The binder, an antibody Fv, covered a largely helical surface of a DUF1476 domain-containing protein from Alphaproteobacteria, together with an adjoining loop. Charged side chains stood out from this surface among small residues such as alanine, glycine and valine.

Target sequence: MSGFQDRERAEESRYAHDAELMFKANVRRDRKVGLWIAEEFLKLQGEAAADFAGEVVASDFEKPGDSDVIEFVLKKVADAGGELTEARLRHRMDEFLREALAEVKAKT

Starting Fv: VH: QVQLVQSGAEVKKPGASVKVSCKASGYTFTKHSIHWVRQAPGQGLEWMGRIHPMDGVTKYAPRLQDRVTMTRDTSTSTVYMELSSLRSEDTAVYYCARRDKGSLDYWGQGTTVTVSS VL: DVVMTQSPLSLPVTLGQPASISCKSSQSLLDSSGTTYLNWFQQRPGQSPRRLIYEASKRASGVPDRFSGSGSGTDFTLKISRVEAEDVGVYYCMQTLETPSTFGQGTRLEIK

Predicted starting complex, target first:
Amino acid sequence: MSGFQDRERAEESRYAHDAELMFKANVRRDRKVGLWIAEEFLKLQGEAAADFAGEVVASDFEKPGDSDVIEFVLKKVADAGGELTEARLRHRMDEFLREALAEVKAKT
Amino acid sequence: QVQLVQSGAEVKKPGASVKVSCKASGYTFTKHSIHWVRQAPGQGLEWMGRIHPMDGVTKYAPRLQDRVTMTRDTSTSTVYMELSSLRSEDTAVYYCARRDKGSLDYWGQGTTVTVSS
Amino acid sequence: DVVMTQSPLSLPVTLGQPASISCKSSQSLLDSSGTTYLNWFQQRPGQSPRRLIYEASKRASGVPDRFSGSGSGTDFTLKISRVEAEDVGVYYCMQTLETPSTFGQGTRLEIK
Repeated sequence: MSGFQDRERAEESRYAHDAELMFKANVRRDRKVGLWIAEEFLKLQGEAAADFAGEVVASDFEKPGDSDVIEFVLKKVADAGGELTEARLRHRMDEFLREALAEVKAKT
Repeated sequence: QVQLVQSGAEVKKPGASVKVSCKASGYTFTKHSIHWVRQAPGQGLEWMGRIHPMDGVTKYAPRLQDRVTMTRDTSTSTVYMELSSLRSEDTAVYYCARRDKGSLDYWGQGTTVTVSS
Repeated sequence: DVVMTQSPLSLPVTLGQPASISCKSSQSLLDSSGTTYLNWFQQRPGQSPRRLIYEASKRASGVPDRFSGSGSGTDFTLKISRVEAEDVGVYYCMQTLETPSTFGQGTRLEIK
């Protein structure tokens, strides 16, 4: 009884830790995406760029998965007259996620 | 309908800390940064810093960055500003304000903090 | 830091007459998107600041049309076409592009 319950609790704790790590990393990634888009496609700087990055971070929590962020970003770039493919956006998001994961892990 | 309601007046001694709350309602809390601005008696306005509520990312005025901390609780739609190592020159009214369209469109009612020995 | 300089600092005005307040920034407030991050606030005695103008010239909702903002780059003006008794207070310009965000010193508007 105790060994089975102990292993089950350890696995649940590890899953909770991994989920928290990924949540923090995804939030960091979304801010990196936002700053990149603001500066490169929207020609924003300073607090205007920080504002947009905050909107990107906030957009991630409206639907499951990354579709909210991707839809939001692609629409904003298109509205500004810029060109950005979903494929290029997903590639950059992957790069930023790897950076964000390294940063979150370094702080633990 | 947007409303920012701040905690009540505080009287503190030099060297203490103060934590002021700002509760937001009437809009999507996580989609706007909250800025803090203070005003010493008979003086102008001084920007202290801001926080983005979804991820808690902050930026502080360089002159205050050693002493100010801003936090938030998304479950209560509340932002907090804490100022430590208080001095008499920190006596002021402290305002929270929402950023929208590159501007501060709604302001809290202000919280008077008095630092006296 | 972006320095914001207002003039005059004290502005006595006769009721019904126009008023004009100047604000100058130490650097351009125009970003490459074409937006200008200059704002005007009114603070009536004993009250919180109230937004009047954003993006240099856009009037905030609920602000009477006797208030107007103009200017670009580093030179900005707030105008009140016909001053009313309720306009008494201190007026601040503020830049919201760079951190730290910064205010002008304020202009105290009084009725003669």

Residues are numbered sequentially along each chain, not by an antibody scheme, and binder residues are marked VH or VL. On the target, the loop ran from L42 to G46 and led into a helix carrying E47, A48, A50, D51, G54, V57 and A58, with the helical residues V27 and R31 nearby. Each variant was compared with the parent sequence, meaning the best design at that point. All structures and binding outcomes here were computed, and none was measured.

## Variant 1: VH M54Y

The predicted binding outcome for VH M54Y, with the parent sequence as the point of comparison, was a large loss. In CDR-H2, the methionine had rested against target V57, A58 and F61. With tyrosine there, the Fv could not be placed reliably on the target. A flexible, nonpolar side chain may have followed this hydrophobic patch in a way that a rigid ring with a polar tip could not. Methionine was retained.

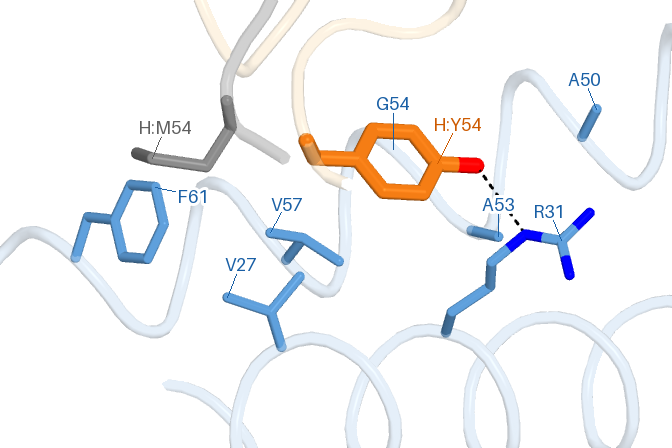
VH M54Y near target G54, V57 and F61, with the old side chain in gray, the new one in orange and target residues in blue. In every panel, a dashed line is a polar contact in that particular model; the text counts only contacts that most of the models share.

## Variant 2: VL D31L

The modelled interface after VL D31L was more stable than that of the parent sequence. The aspartate in CDR-L1 had touched target Q45, whereas leucine lay against both L44 and Q45. Elsewhere, the hydrogen bonds from VL S32 and S33 to the backbone of target K43 disappeared, as did the contact between VL L97 and target Q45. Nonpolar packing against the loop, with no carboxylate to strip of water, plausibly outweighed these losses. The change was carried into the parent sequence.

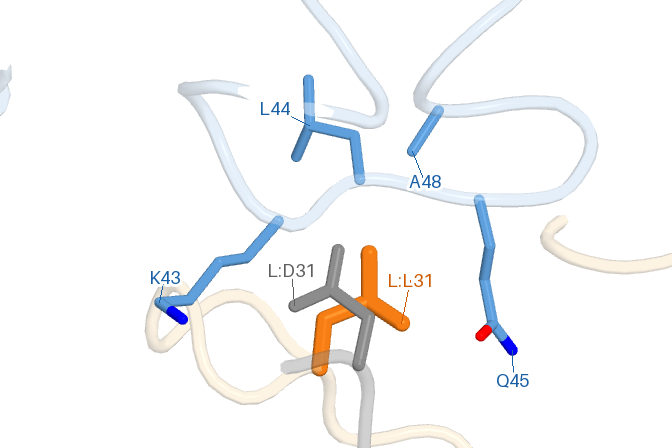
VL D31L beside target K43, L44, Q45 and A48.

## Variant 3: VH R99P

VH R99P was expected to lower affinity for the target. The CDR-H3 arginine had lain against target D51 and formed a salt bridge with it. The variant adopted a different pose, in which proline met target F61 and E62. Proline carries no charge and restricts the backbone, so either the missing ion pair or a reshaped CDR-H3 could have disfavored the earlier arrangement. The change was dropped.

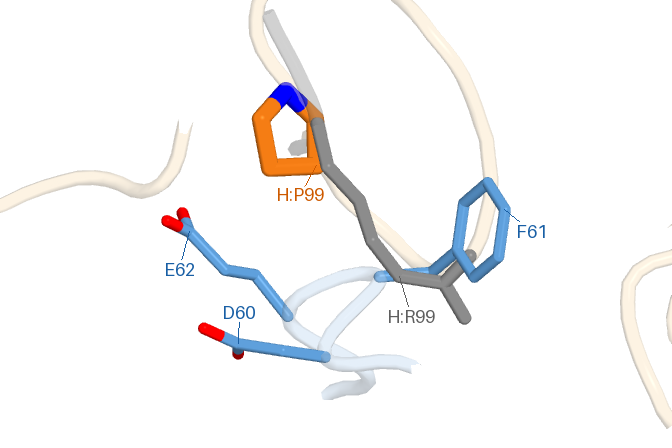
VH R99P near target D60, F61 and E62, with the old binder laid onto the new pose.

## Variant 4: VL Y37S

Binding was modelled for VL Y37S, and the result was a large loss relative to the parent sequence. The CDR-L1 tyrosine had covered target A48, but serine made no consistent contact with the target. VL L31 also lost its contact with target L44, and VL E98 lost a hydrogen bond to target Q45. VH H52 gained packing and a backbone hydrogen bond at target A50, which evidently did not compensate. The ring probably filled the space over the small alanine and helped seat the neighboring VL residues. Tyrosine stayed.

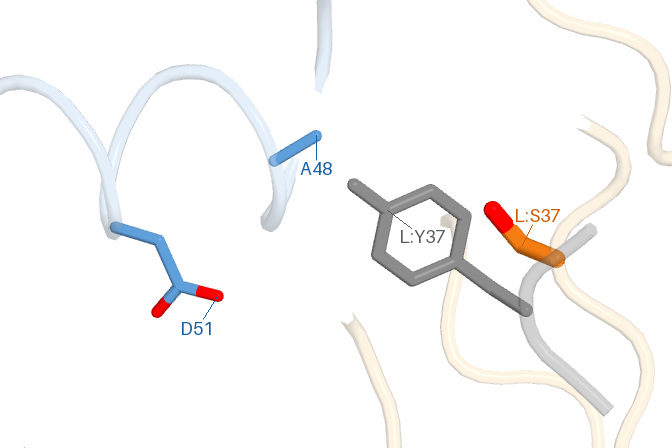
VL Y37S with target A48 and D51.

## Variant 5: VL L97N

The prediction for VL L97N placed it far below the parent sequence. In CDR-L3, the backbone of the leucine had formed a hydrogen bond with the backbone of target E47. The asparagine variant gave no dependable binding geometry. Since asparagine has the same backbone groups, that contact alone did not explain the result. The leucine side chain may have helped hold CDR-L3 in the shape that presented the bond. The parent sequence was unchanged.

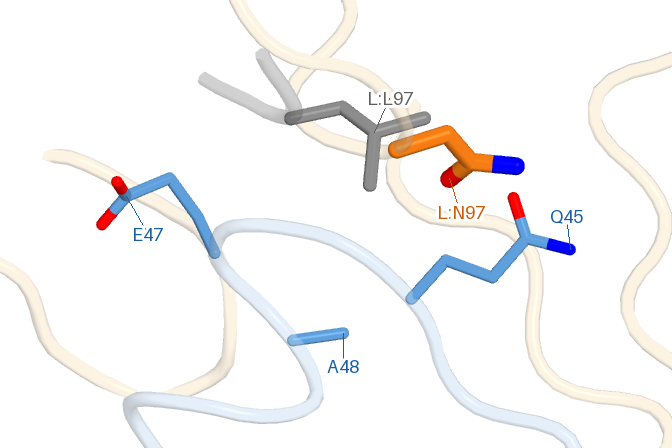
VL L97N beside target Q45, E47 and A48.

## Variant 6: VL L31Y

The computed outcome of VL L31Y for engagement of the target was a large loss. Leucine at this CDR-L1 position had fitted against target L44 and Q45, while tyrosine left the placement of the Fv uncertain. Taken with the earlier aspartate, this suggested that the site suited a moderately sized aliphatic group, and that a longer, rigid ring was hard to accommodate. Leucine was kept.

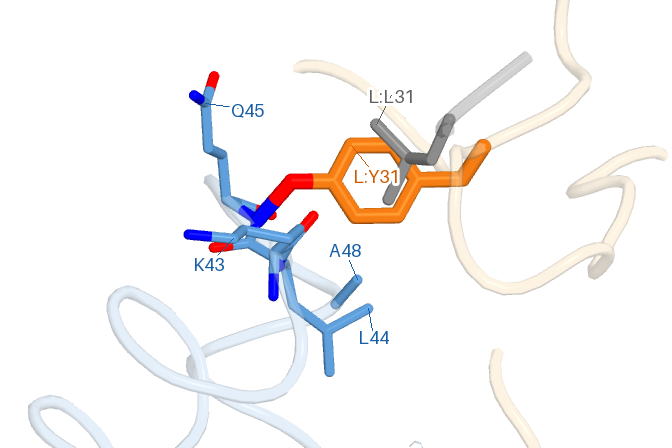
VL L31Y near target K43, L44, Q45 and A48.

## Variant 7: VH R50W

Compared with the parent sequence, VH R50W brought a steep drop in predicted binding. The CDR-H2 arginine had formed a salt bridge with target E47, and no well-defined complex emerged once it became tryptophan. The change removed a positive charge opposite the glutamate and introduced a broad indole ring. Either could have been responsible, and this variant did not separate them. Arginine remained in place.

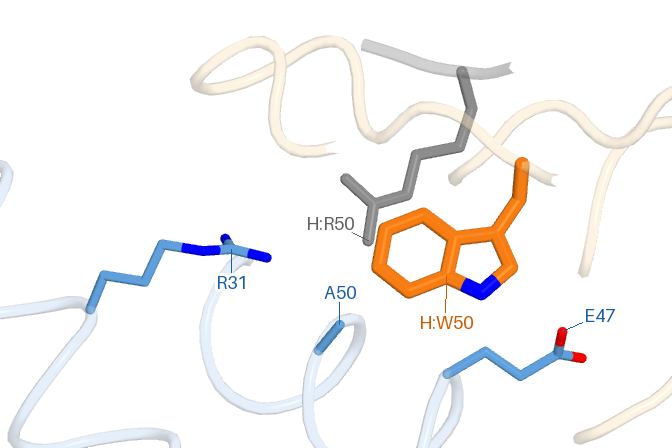
VH R50W with target R31, E47 and A50.

## Variant 8: VH H52F

After VH H52F, the interface was predicted to be more stable than in the parent sequence. Histidine in CDR-H2 had contacted target R31. Phenylalanine kept that contact and extended across target A50, D51 and G54, while VL L97 regained its contact with target Q45. Alanine and glycine leave a shallow, open area on a helix, and the larger, less polar phenyl ring probably covered it better than the imidazole had. The change joined VL D31L in the parent sequence.

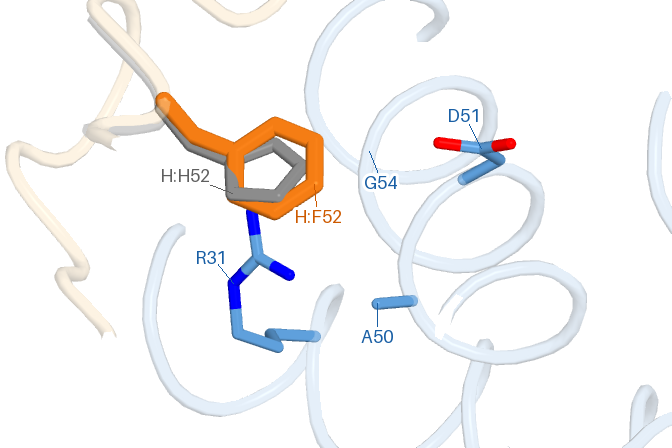
VH H52F beside target R31, A50, D51 and G54.

## Variant 9: VL T99L

VL T99L was expected to leave affinity for the target about the same. Both threonine and leucine at this CDR-L3 position rested against target E47. VH R99 picked up a contact with that glutamate, while VL L97 lost its contact with target Q45. The threonine hydroxyl therefore seemed dispensable, and the extra nonpolar surface brought no evident benefit. The parent sequence kept threonine.

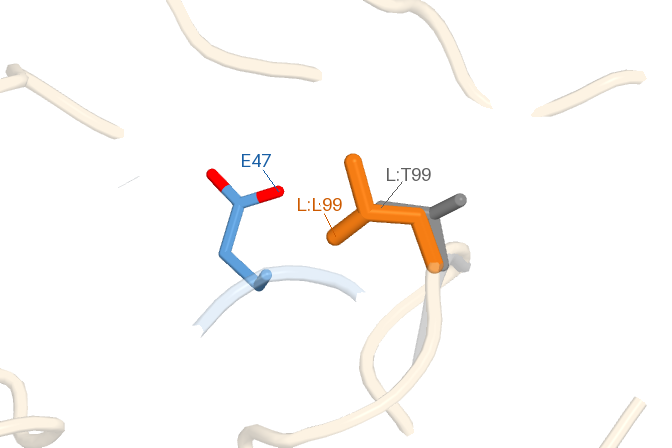
VL T99L next to target E47.

## Variant 10: VH D55V

When binding was computed for VH D55V, the result was a large loss relative to the parent sequence. The CDR-H2 aspartate had formed a salt bridge with target R31 while touching target V27 and V57. With valine, no trustworthy arrangement of the complex was found. Although those target neighbors were nonpolar, valine could not pair with the arginine, and its branching close to the backbone may also have strained CDR-H2. The change was not carried forward.

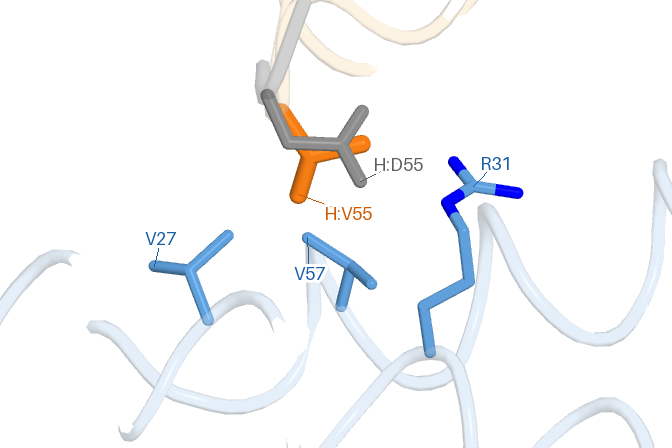
VH D55V near target V27, R31 and V57, with the variant laid onto the pose of the earlier design.

## Variant 11: VH R99H

Modelling against the target put VH R99H far below the parent sequence. Arginine had reached from CDR-H3 to pack against and pair with target D51, whereas the histidine variant had no clear docking position. Histidine is shorter and mostly uncharged near neutral pH. Together with the proline result, this pointed to a need for a long, positively charged side chain here. Arginine was again retained.

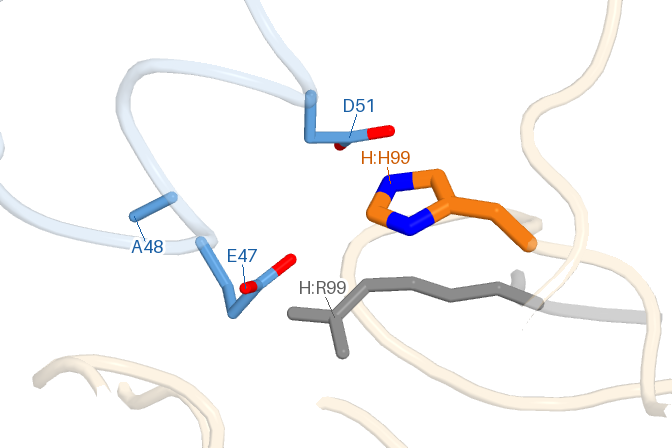
VH R99H with target E47, A48 and D51.

## Variant 12: VL E98Y

The outcome of VL E98Y for predicted engagement of the target was essentially no change. The CDR-L3 glutamate had formed a hydrogen bond with target Q45. Tyrosine instead lay along target Q45 and G46, and the contact of VL L97 with target Q45 was lost. Packing against the loop appeared to make up roughly for what was given away. Glutamate stayed in the parent sequence.

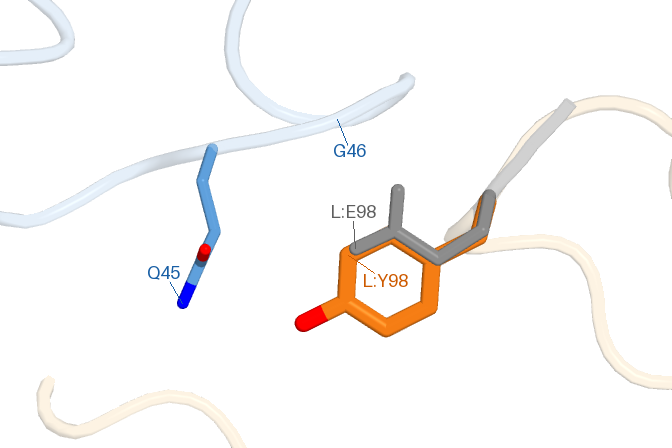
VL E98Y beside target Q45 and G46.

## Variant 13: VH T30V

Against the parent sequence, the predicted binding outcome for VH T30V was a wash. Threonine in CDR-H1 had only grazed target A58, and valine did the same. The two side chains are similar in size and shape, so exchanging a hydroxyl for a methyl at the rim of the interface probably altered little. The change was not adopted.

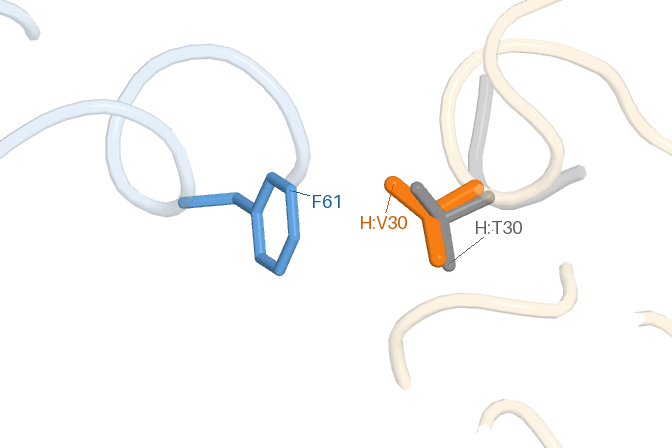
VH T30V shown with target F61.

## Variant 14: VH D55S

The modelled interface after VH D55S was less stable than that of the parent sequence. Aspartate had paired with target R31 and contacted target V27 and V57, but serine merely brushed V27. VH F52 also lost its contact with target R31, which suggested that the salt bridge helped position the arginine against the ring. Serine was less damaging than valine, perhaps because a small polar residue fitted CDR-H2 more easily, but neither supplied the negative charge. Aspartate was kept.

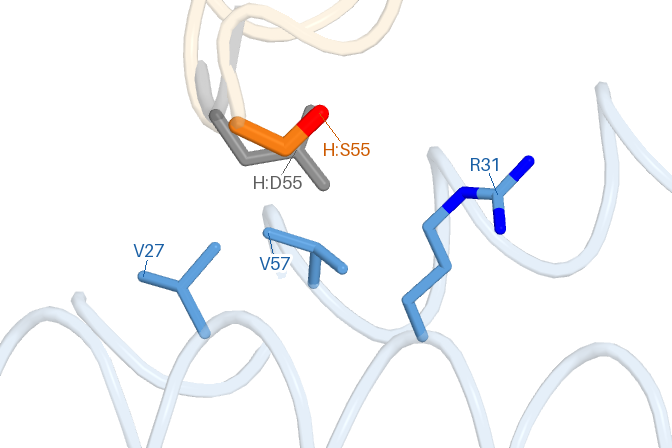
VH D55S near target V27, R31 and V57.

## Variant 15: VL T99Y

VL T99Y was expected to lower affinity for the target sharply. Threonine had sat against target E47, and with tyrosine the binding mode could not be established. Because leucine had been tolerated at this CDR-L3 position, loss of the threonine itself was an unlikely cause. More plausibly, the long, rigid ring crowded the region where target E47 met VH R50 and the backbone of VL L97. The change was discarded.

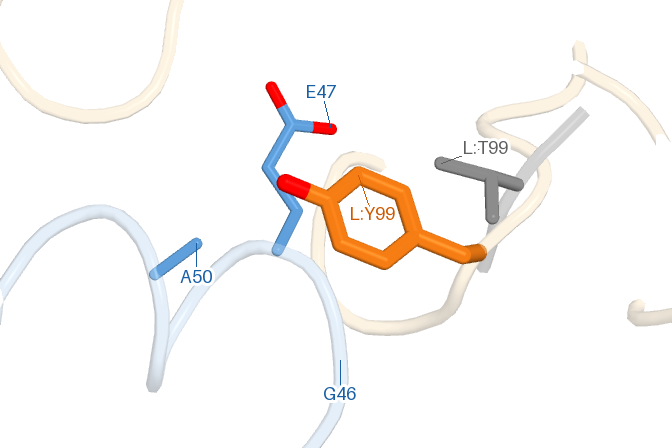
VL T99Y with target G46, E47 and A50.

## The resulting design

The best design overall was VL D31L + VH H52F. Its predicted binding was far better than that of the starting Fv, and its interface was modelled with confidence.

Final Fv: VH: QVQLVQSGAEVKKPGASVKVSCKASGYTFTKHSIHWVRQAPGQGLEWMGRIFPMDGVTKYAPRLQDRVTMTRDTSTSTVYMELSSLRSEDTAVYYCARRDKGSLDYWGQGTTVTVSS VL: DVVMTQSPLSLPVTLGQPASISCKSSQSLLLSSGTTYLNWFQQRPGQSPRRLIYEASKRASGVPDRFSGSGSGTDFTLKISRVEAEDVGVYYCMQTLETPSTFGQGTRLEIK

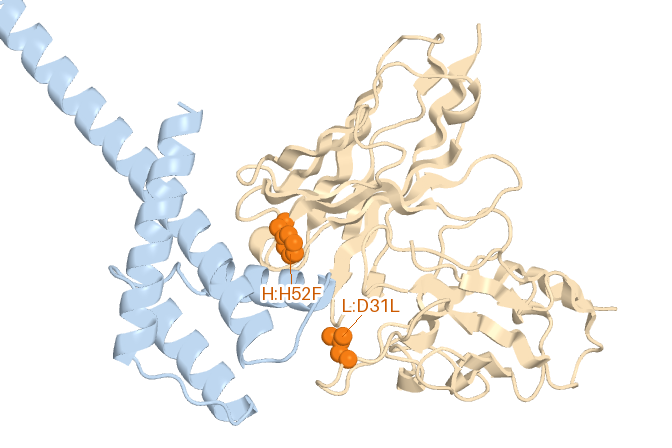
The whole final complex, with the target in pale blue, the binder in pale orange and the side chains of VL D31L + VH H52F as orange spheres.

## What the target wanted from a binder

The predictions favored complementary charges opposite the target helices: VH R50 for target E47, VH R99 for target D51, and VH D55 for target R31. Every replacement tried at these positions weakened predicted binding.

Around those charges, they favored nonpolar side chains matched to the local shape. Aromatic rings suited the small helical residues, with VH F52 over target A50 and G54 and VL Y37 over target A48. More pliable side chains were preferred elsewhere, with VL L31 against target L44 and Q45, VH M54 against target V57, and VL L97 beside target Q45, where its backbone bonded to that of target E47. Valine at VH 30, tyrosine at VL 98 and leucine at VL 99 were tolerated without predicted gain.

The predictions argued against removing the paired charges, shrinking VL Y37 to serine, making VL L97 polar with asparagine, or placing tyrosine at VH 54, VL 31 or VL 99. Added hydrophobic surface was favored where it extended the packing and left the central salt bridges in place.